The target is a protein adenylyltransferase, or possibly one domain of it. Its binding site joins a hydrophobic loop and helix to a more polar, partly acidic surface.

Target sequence: MNEVFLVLKDINMPSKEQLAEFSKRHHIRKLALFGSILREDFGPDSDIDVLIEFEAGHIPGLFDLMKMEEELSNLFGRNVDLRTPQDLSRYFRDEVLEKAEVQYLAS

Starting design, an 82-residue minibinder: SLEEKRVKALKDIKDFVASNRDRLLANKSKFSPKKFKTAVRFLRSLALIFIEIDVKPLFGKEFAKDIDQLRKNVVKELEALQ

Folding the sequences together gives this model.
Amino acid sequence: MNEVFLVLKDINMPSKEQLAEFSKRHHIRKLALFGSILREDFGPDSDIDVLIEFEAGHIPGLFDLMKMEEELSNLFGRNVDLRTPQDLSRYFRDEVLEKAEVQYLAS
Amino acid sequence: SLEEKRVKALKDIKDFVASNRDRLLANKSKFSPKKFKTAVRFLRSLALIFIEIDVKPLFGKEFAKDIDQLRKNVVKELEALQ
């Protein structure tokens, strides 16, 4: 996904530094975009679909996860629909993970 | 021992689900219906992660169907909240 696409779709992307800070604070190993934001049918009412994977041994609490979704929504300036690989259909999970556009990956 | 770790892990996932379910239900009136559905989905996700990371590795492939059944039971229990 390139900058021209972001401008044309009026997508306010957090900086890589903002996403890295967020991800490190929440023990996130991988943060990626998926869903309609990767396609031409993304519109002004579309949510931002974000996929996260946690660092090994770091399962957050329920309310922590809800707070993460809220924080991401604030960073993007629009509603974020936060998902994990376990939320994805087992039949489509591998394809979604392969096509997702990674924004942060822990070293 | 391995059997002690297995028993503890099975107890821990049940306790994890029950405590978070009880906390969620105690706060249900503070959520819109949409927010409550999201919270239930998040609890489902976290429980499945718990099973994948902390439970499943303690069991061999001979228990694959048992682990699948555990996932199904947890999902069904959480879907009943909606």

At the start, the binder's second helix supplies most of the interface, meeting target Ile59, Leu62, Leu65 and Met66 on the hydrophobic side and Glu69, Asp81, Thr84, Gln86 and Asp87 on the polar side. All structures and effects on binding described here are computed, not measured.

What does Ser45Gly, in the binder's second helix, do?

Prediction: Binding is essentially unchanged, and the starting design remains the running best. Ser45 hydrogen-bonds to target Thr84, whereas glycine only brushes Thr84, Gln86 and Asp87. New contacts elsewhere, including binder Phe16 against target Pro60 and Gly61, may offset the missing bond.

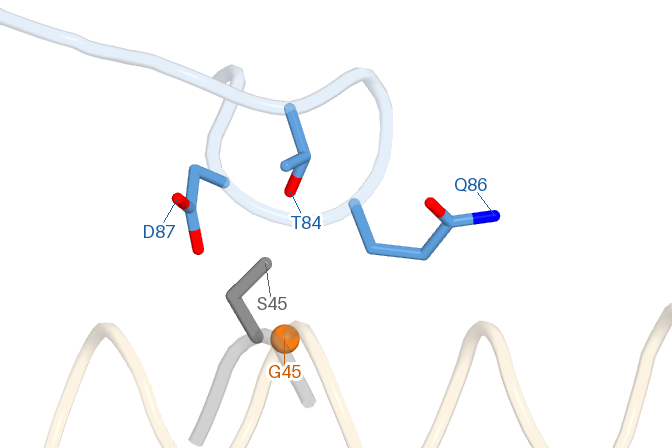
Ser45Gly beside target Thr84, Gln86 and Asp87, with the old side chain in gray, the new residue in orange and target residues in blue. Here and below, any dashes link polar atoms that lie close in one sampled model; the text goes by what most predictions agree on, which may be fewer bonds.

How does Arg41Tyr, a turn earlier in that helix, fare?

Prediction: The effect is neutral, and the substitution is not kept. Arg41 forms salt bridges with target Asp81 and Asp87 but lies near the positive Arg83. Tyrosine gives up the bridges and hydrogen-bonds to Arg83, so relief from repulsion may balance the lost attraction.

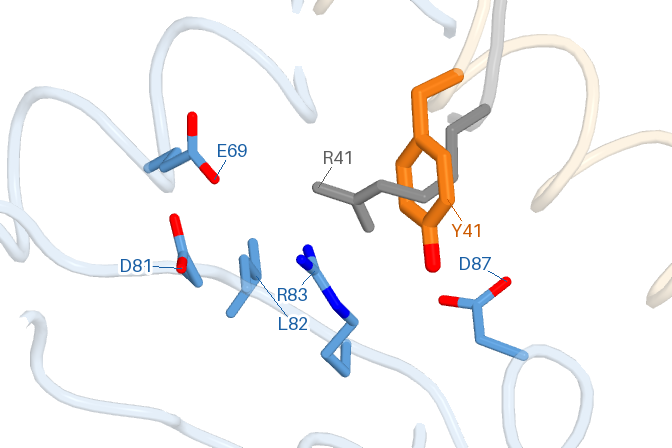
Arg41Tyr with target Glu69, Asp81, Leu82, Arg83 and Asp87.

What follows from Leu43Asp, also in the second helix?

Prediction: The variant is predicted to bind far worse. Leu43 only grazes target Leu62, and aspartate makes no lasting contact, so direct interactions explain little. A charge here may disturb the binder's own packing, which would fit binder Ile49 losing contact with target Ile59 and Thr84.

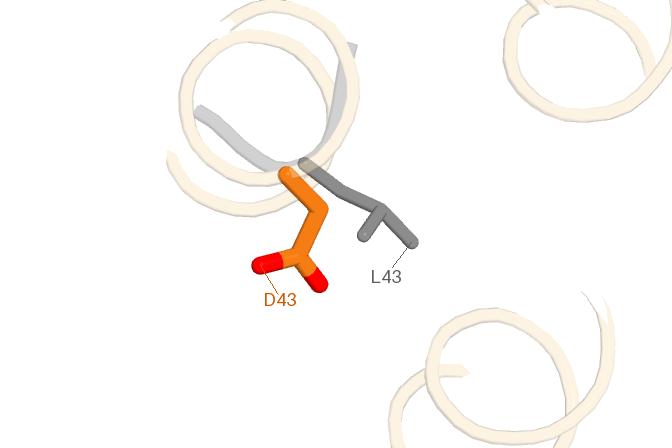
Leu43Asp, with the old binder overlaid on the new pose and no target residue near enough to draw.

Does Ala39Ile, a larger side chain in the same helix, help or hurt?

Prediction: There is a large predicted loss. Alanine rests against target Met66, and isoleucine reaches Leu62 as well. The contacts do not explain the loss, though the branched side chain may be too bulky for this spot.

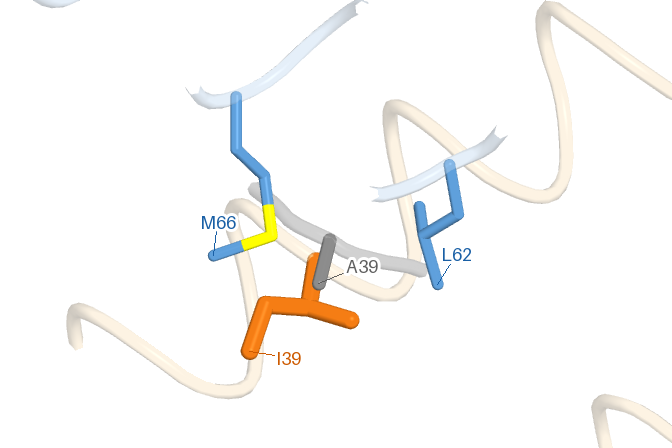
Ala39Ile with target Leu62 and Met66.

What happens with Phe31Val, in the loop between the binder's first two helices?

Prediction: The predicted effect is negative. The phenylalanine ring lies against target Phe63 and Met66, while valine keeps no consistent contact. It is probably too short to cover this hydrophobic patch.

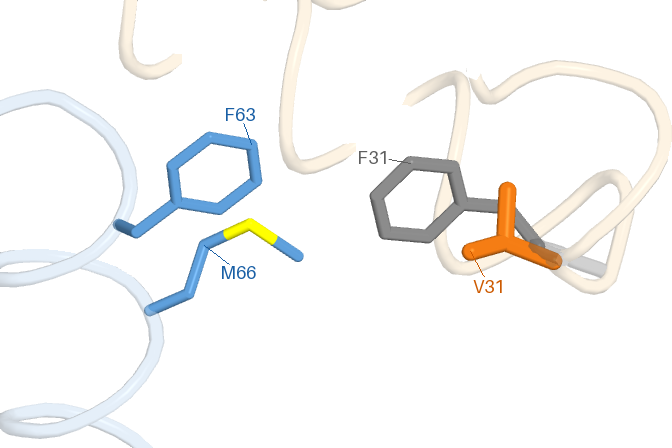
Phe31Val with target Phe63 and Met66.

How does Arg44His, in the second helix, compare with the running best?

Prediction: The two are predicted to bind about equally, and arginine stays. Arg44 only skims target Gln86 and Asp87, and histidine has no regular partner, so there seems little to lose.

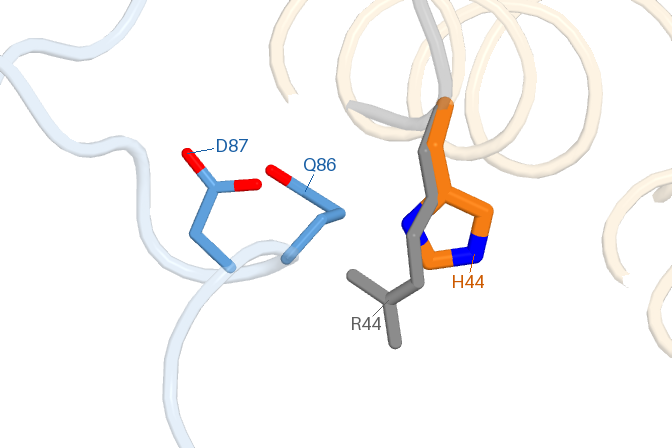
Arg44His with target Gln86 and Asp87.

What is the effect of Leu46Trp, further along that helix?

Prediction: The predicted effect is strongly negative. Leucine fits among target Pro60, Leu62 and Leu65, but the tryptophan variant cannot be placed reliably on the target. Its contacts are therefore unknown, although the large ring plausibly overfills the space.

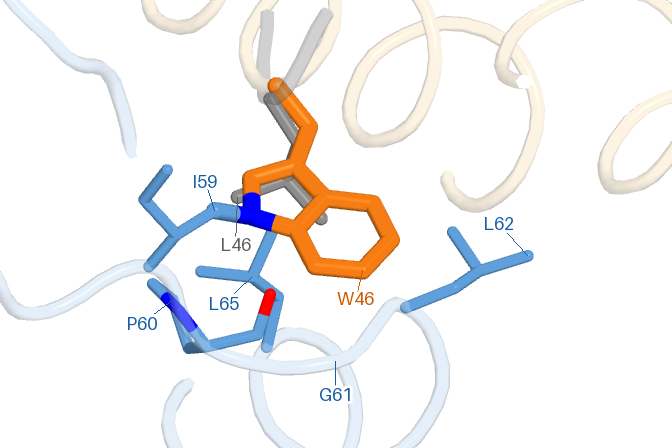
Leu46Trp with target Ile59, Pro60, Gly61, Leu62 and Leu65.

One turn further on, what does Phe50Lys do?

Prediction: This variant is predicted to bind better and becomes the running best. Phe50 touches target Ile59, while lysine has no stable partner in this model. Elsewhere, binder Asn20, Lys35 and Ile53 gain contacts with target Leu62, Met66 and Ile59, respectively. Removing the ring may let the rest of the binder settle more closely.

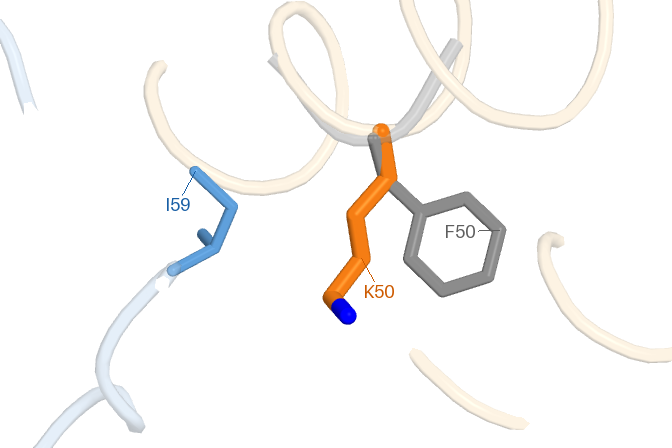
Phe50Lys with target Ile59.

With Lys50 carried forward, how does Leu24Asp in the binder's first helix fare?

Prediction: A large predicted loss results. Leu24 lies against target Leu62, and with aspartate no dependable arrangement of the complex emerges. Burying a carboxylate beside a hydrocarbon side chain is probably costly, because nothing replaces the water it sheds.

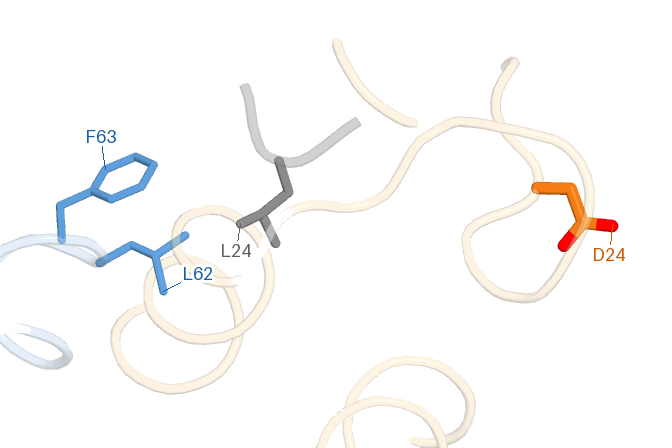
Leu24Asp overlaid on the earlier design's pose, with target Leu62 and Phe63.

Back in the binder's loop, what about Phe31Tyr?

Prediction: Predicted binding hardly moves, and phenylalanine stays. Either ring contacts target Met66. Set beside the valine variant, this suggests that the position needs aromatic reach and tolerates an added hydroxyl.

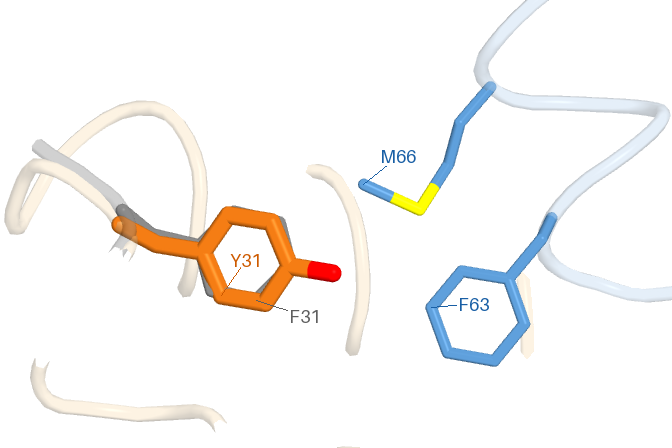
Phe31Tyr with target Phe63 and Met66.

What comes of Lys35Asn, early in the second helix?

Prediction: The variant is predicted to bind worse. Lysine leans on target Met66, presumably through its long hydrocarbon stem, whereas the shorter asparagine scarcely reaches it. Binder Asn20 and Leu43 also lose contact with target Leu62, which may add to the cost.

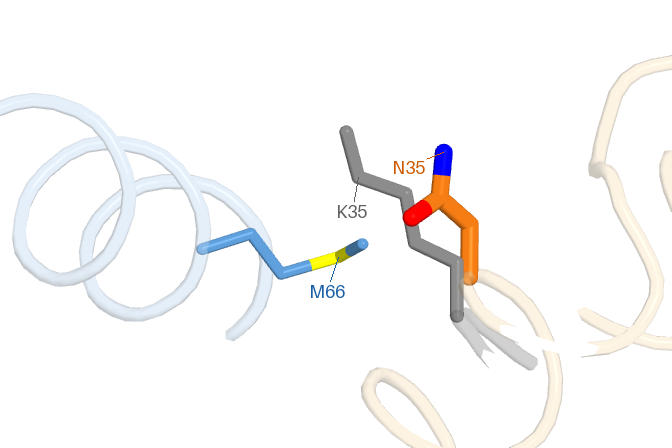
Lys35Asn with target Met66.

How does the charge reversal Arg41Glu affect the design?

Prediction: The predicted effect is negative. Arginine's salt bridges to target Asp81 and Asp87 disappear, along with its hydrogen bond to the Leu82 backbone, and glutamate makes only marginal contact with Asp87. Since neutral tyrosine is tolerated in the starting design, the likely problem is a negative charge facing acidic residues.

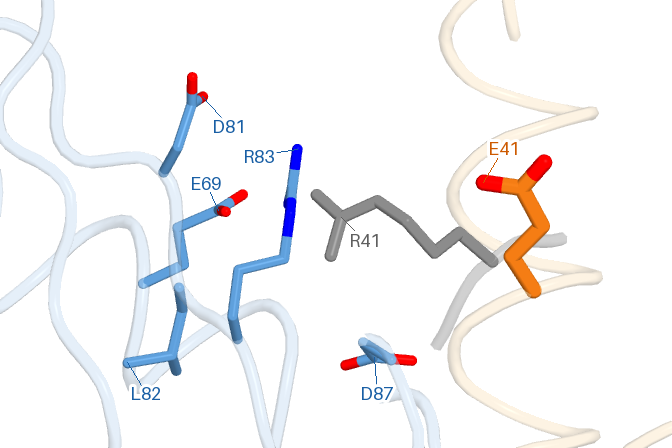
Arg41Glu with target Glu69, Asp81, Leu82, Arg83 and Asp87.

What does Ala39Ile do now that the binder carries Lys50?

Prediction: Again the predicted loss is large. Isoleucine adds target Leu62 to alanine's contact with Met66, but binder Asn20 and Leu24 lose Leu62, and binder Phe31 loses Met66. The extra bulk may wedge these neighbors away, although the earlier variant shows no such displacement.

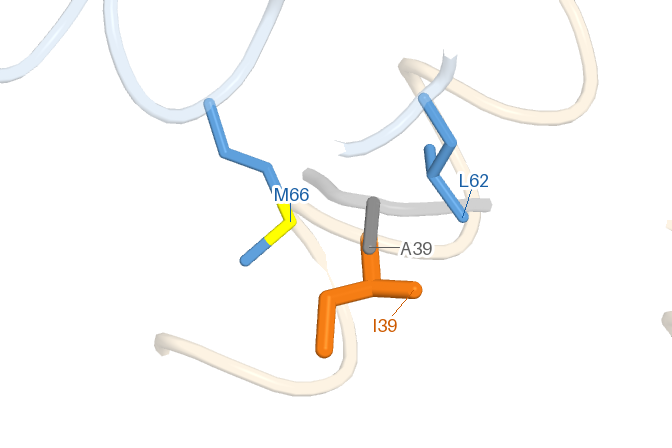
Ala39Ile beside target Leu62 and Met66.

What is the result of Ile49Asp, in the second helix?

Prediction: There is a predicted gain, making Phe50Lys+Ile49Asp the running best. Isoleucine sits against target Ile59, Thr84 and Gln86. Aspartate keeps the Gln86 contact and hydrogen-bonds to Thr84 and the Gln86 backbone. These lie at the start of a target helix, where exposed backbone amides should suit a carboxylate. Binder Phe16 also gains contact with target Ile59, Pro60 and Gly61, though binder Lys35 and Ala39 leave target Met66.

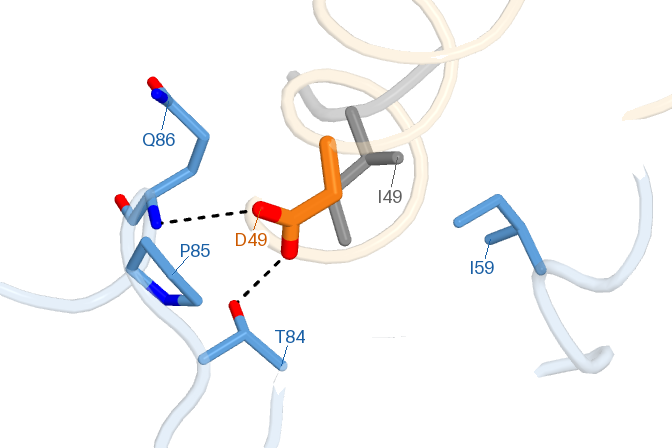
Ile49Asp with target Ile59, Thr84, Pro85 and Gln86.

At the same position, how does Asp49Met compare?

Prediction: It is predicted to bind worse, so aspartate stays. Methionine touches target Phe54, Ile59, Thr84 and Gln86 but lacks aspartate's hydrogen bonds, and binder Phe16 loses its new contacts. With isoleucine and methionine both behind aspartate, polar bonding appears to matter more here than hydrophobic coverage.

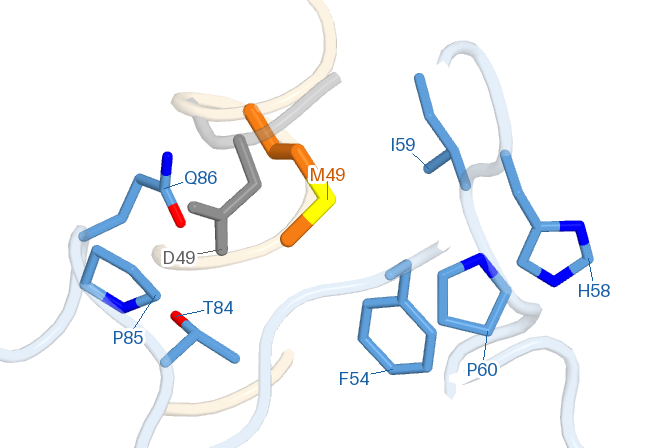
Asp49Met with target Phe54, His58, Ile59, Pro60, Thr84, Pro85 and Gln86.

What does Phe42Lys, midway along the second helix, do?

Prediction: The predicted effect is positive, and the substitution joins the running best. Phenylalanine contacts target Leu62, Leu65, Met66, Glu69 and Leu82. Lysine still lies along Leu65, while forming salt bridges with Glu69, Asp81 and Asp87 and a hydrogen bond to the Leu82 backbone. Its nonpolar stem and charged tip seem to suit this boundary between hydrophobic and acidic surfaces, despite target Arg83 nearby. Binder Ser45 also gains hydrogen bonds to target Asp87 and the Gln86 backbone.

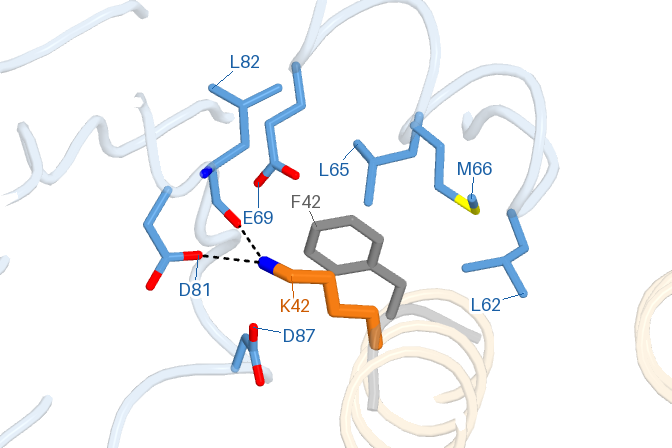
Phe42Lys with target Leu62, Leu65, Met66, Glu69, Asp81, Leu82 and Asp87.

At the neighboring position, how does Leu43Val fare?

Prediction: The variant is predicted to bind far worse and is not kept. Leu43 rests on target Leu62 in the running best, whereas valine leaves the binder's placement uncertain. Valine is shorter and less suited to a helix. Together with the aspartate variant, this suggests that leucine's shape supports the fold or the interface in a way hydrophobicity alone cannot.

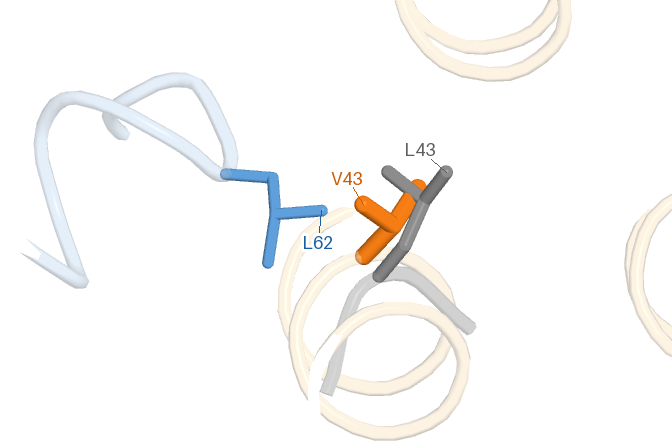
Leu43Val overlaid on the earlier design's pose, with target Leu62.

The best design overall is Phe42Lys+Ile49Asp+Phe50Lys. It is predicted to bind far better than the start, and its interface is modelled with confidence.

Final sequence: SLEEKRVKALKDIKDFVASNRDRLLANKSKFSPKKFKTAVRKLRSLALDKIEIDVKPLFGKEFAKDIDQLRKNVVKELEALQ

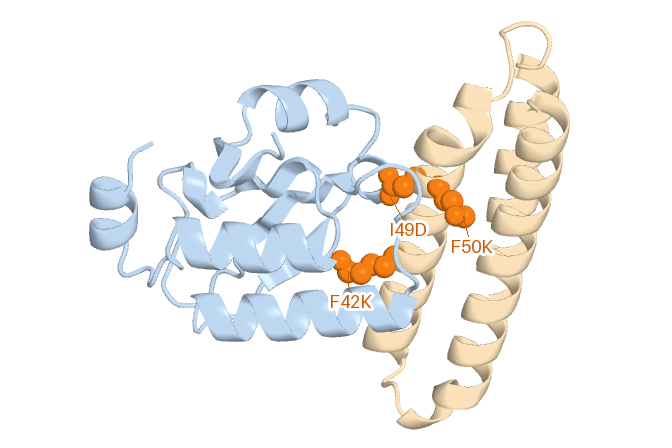
The whole final complex, with the target in pale blue, the binder in pale orange and side chains that differ from the start as orange spheres.

The predictions favor a binder that matches each side of this site. On the polar side, they favor lysine at binder position 42, reaching target Glu69, Asp81 and Asp87, and aspartate at binder position 49, hydrogen-bonding to target Thr84 and the Gln86 backbone. Binder position 41 accepts arginine or tyrosine, while positions 44 and 45 tolerate the substitutions tried in the starting design.

On the hydrophobic side, they favor leucines at binder positions 24, 43 and 46, around target Pro60, Leu62 and Leu65, and an aromatic ring at binder position 31, over target Phe63 and Met66. The binder also does better in the models with a small alanine at 39, lysine over asparagine at 35, and lysine over phenylalanine at 50. The choices to avoid are acidic residues at 24, 41 or 43, valine at 31 or 43, extra bulk at 39 or 46, and a hydrophobic side chain in place of the binder's Asp49.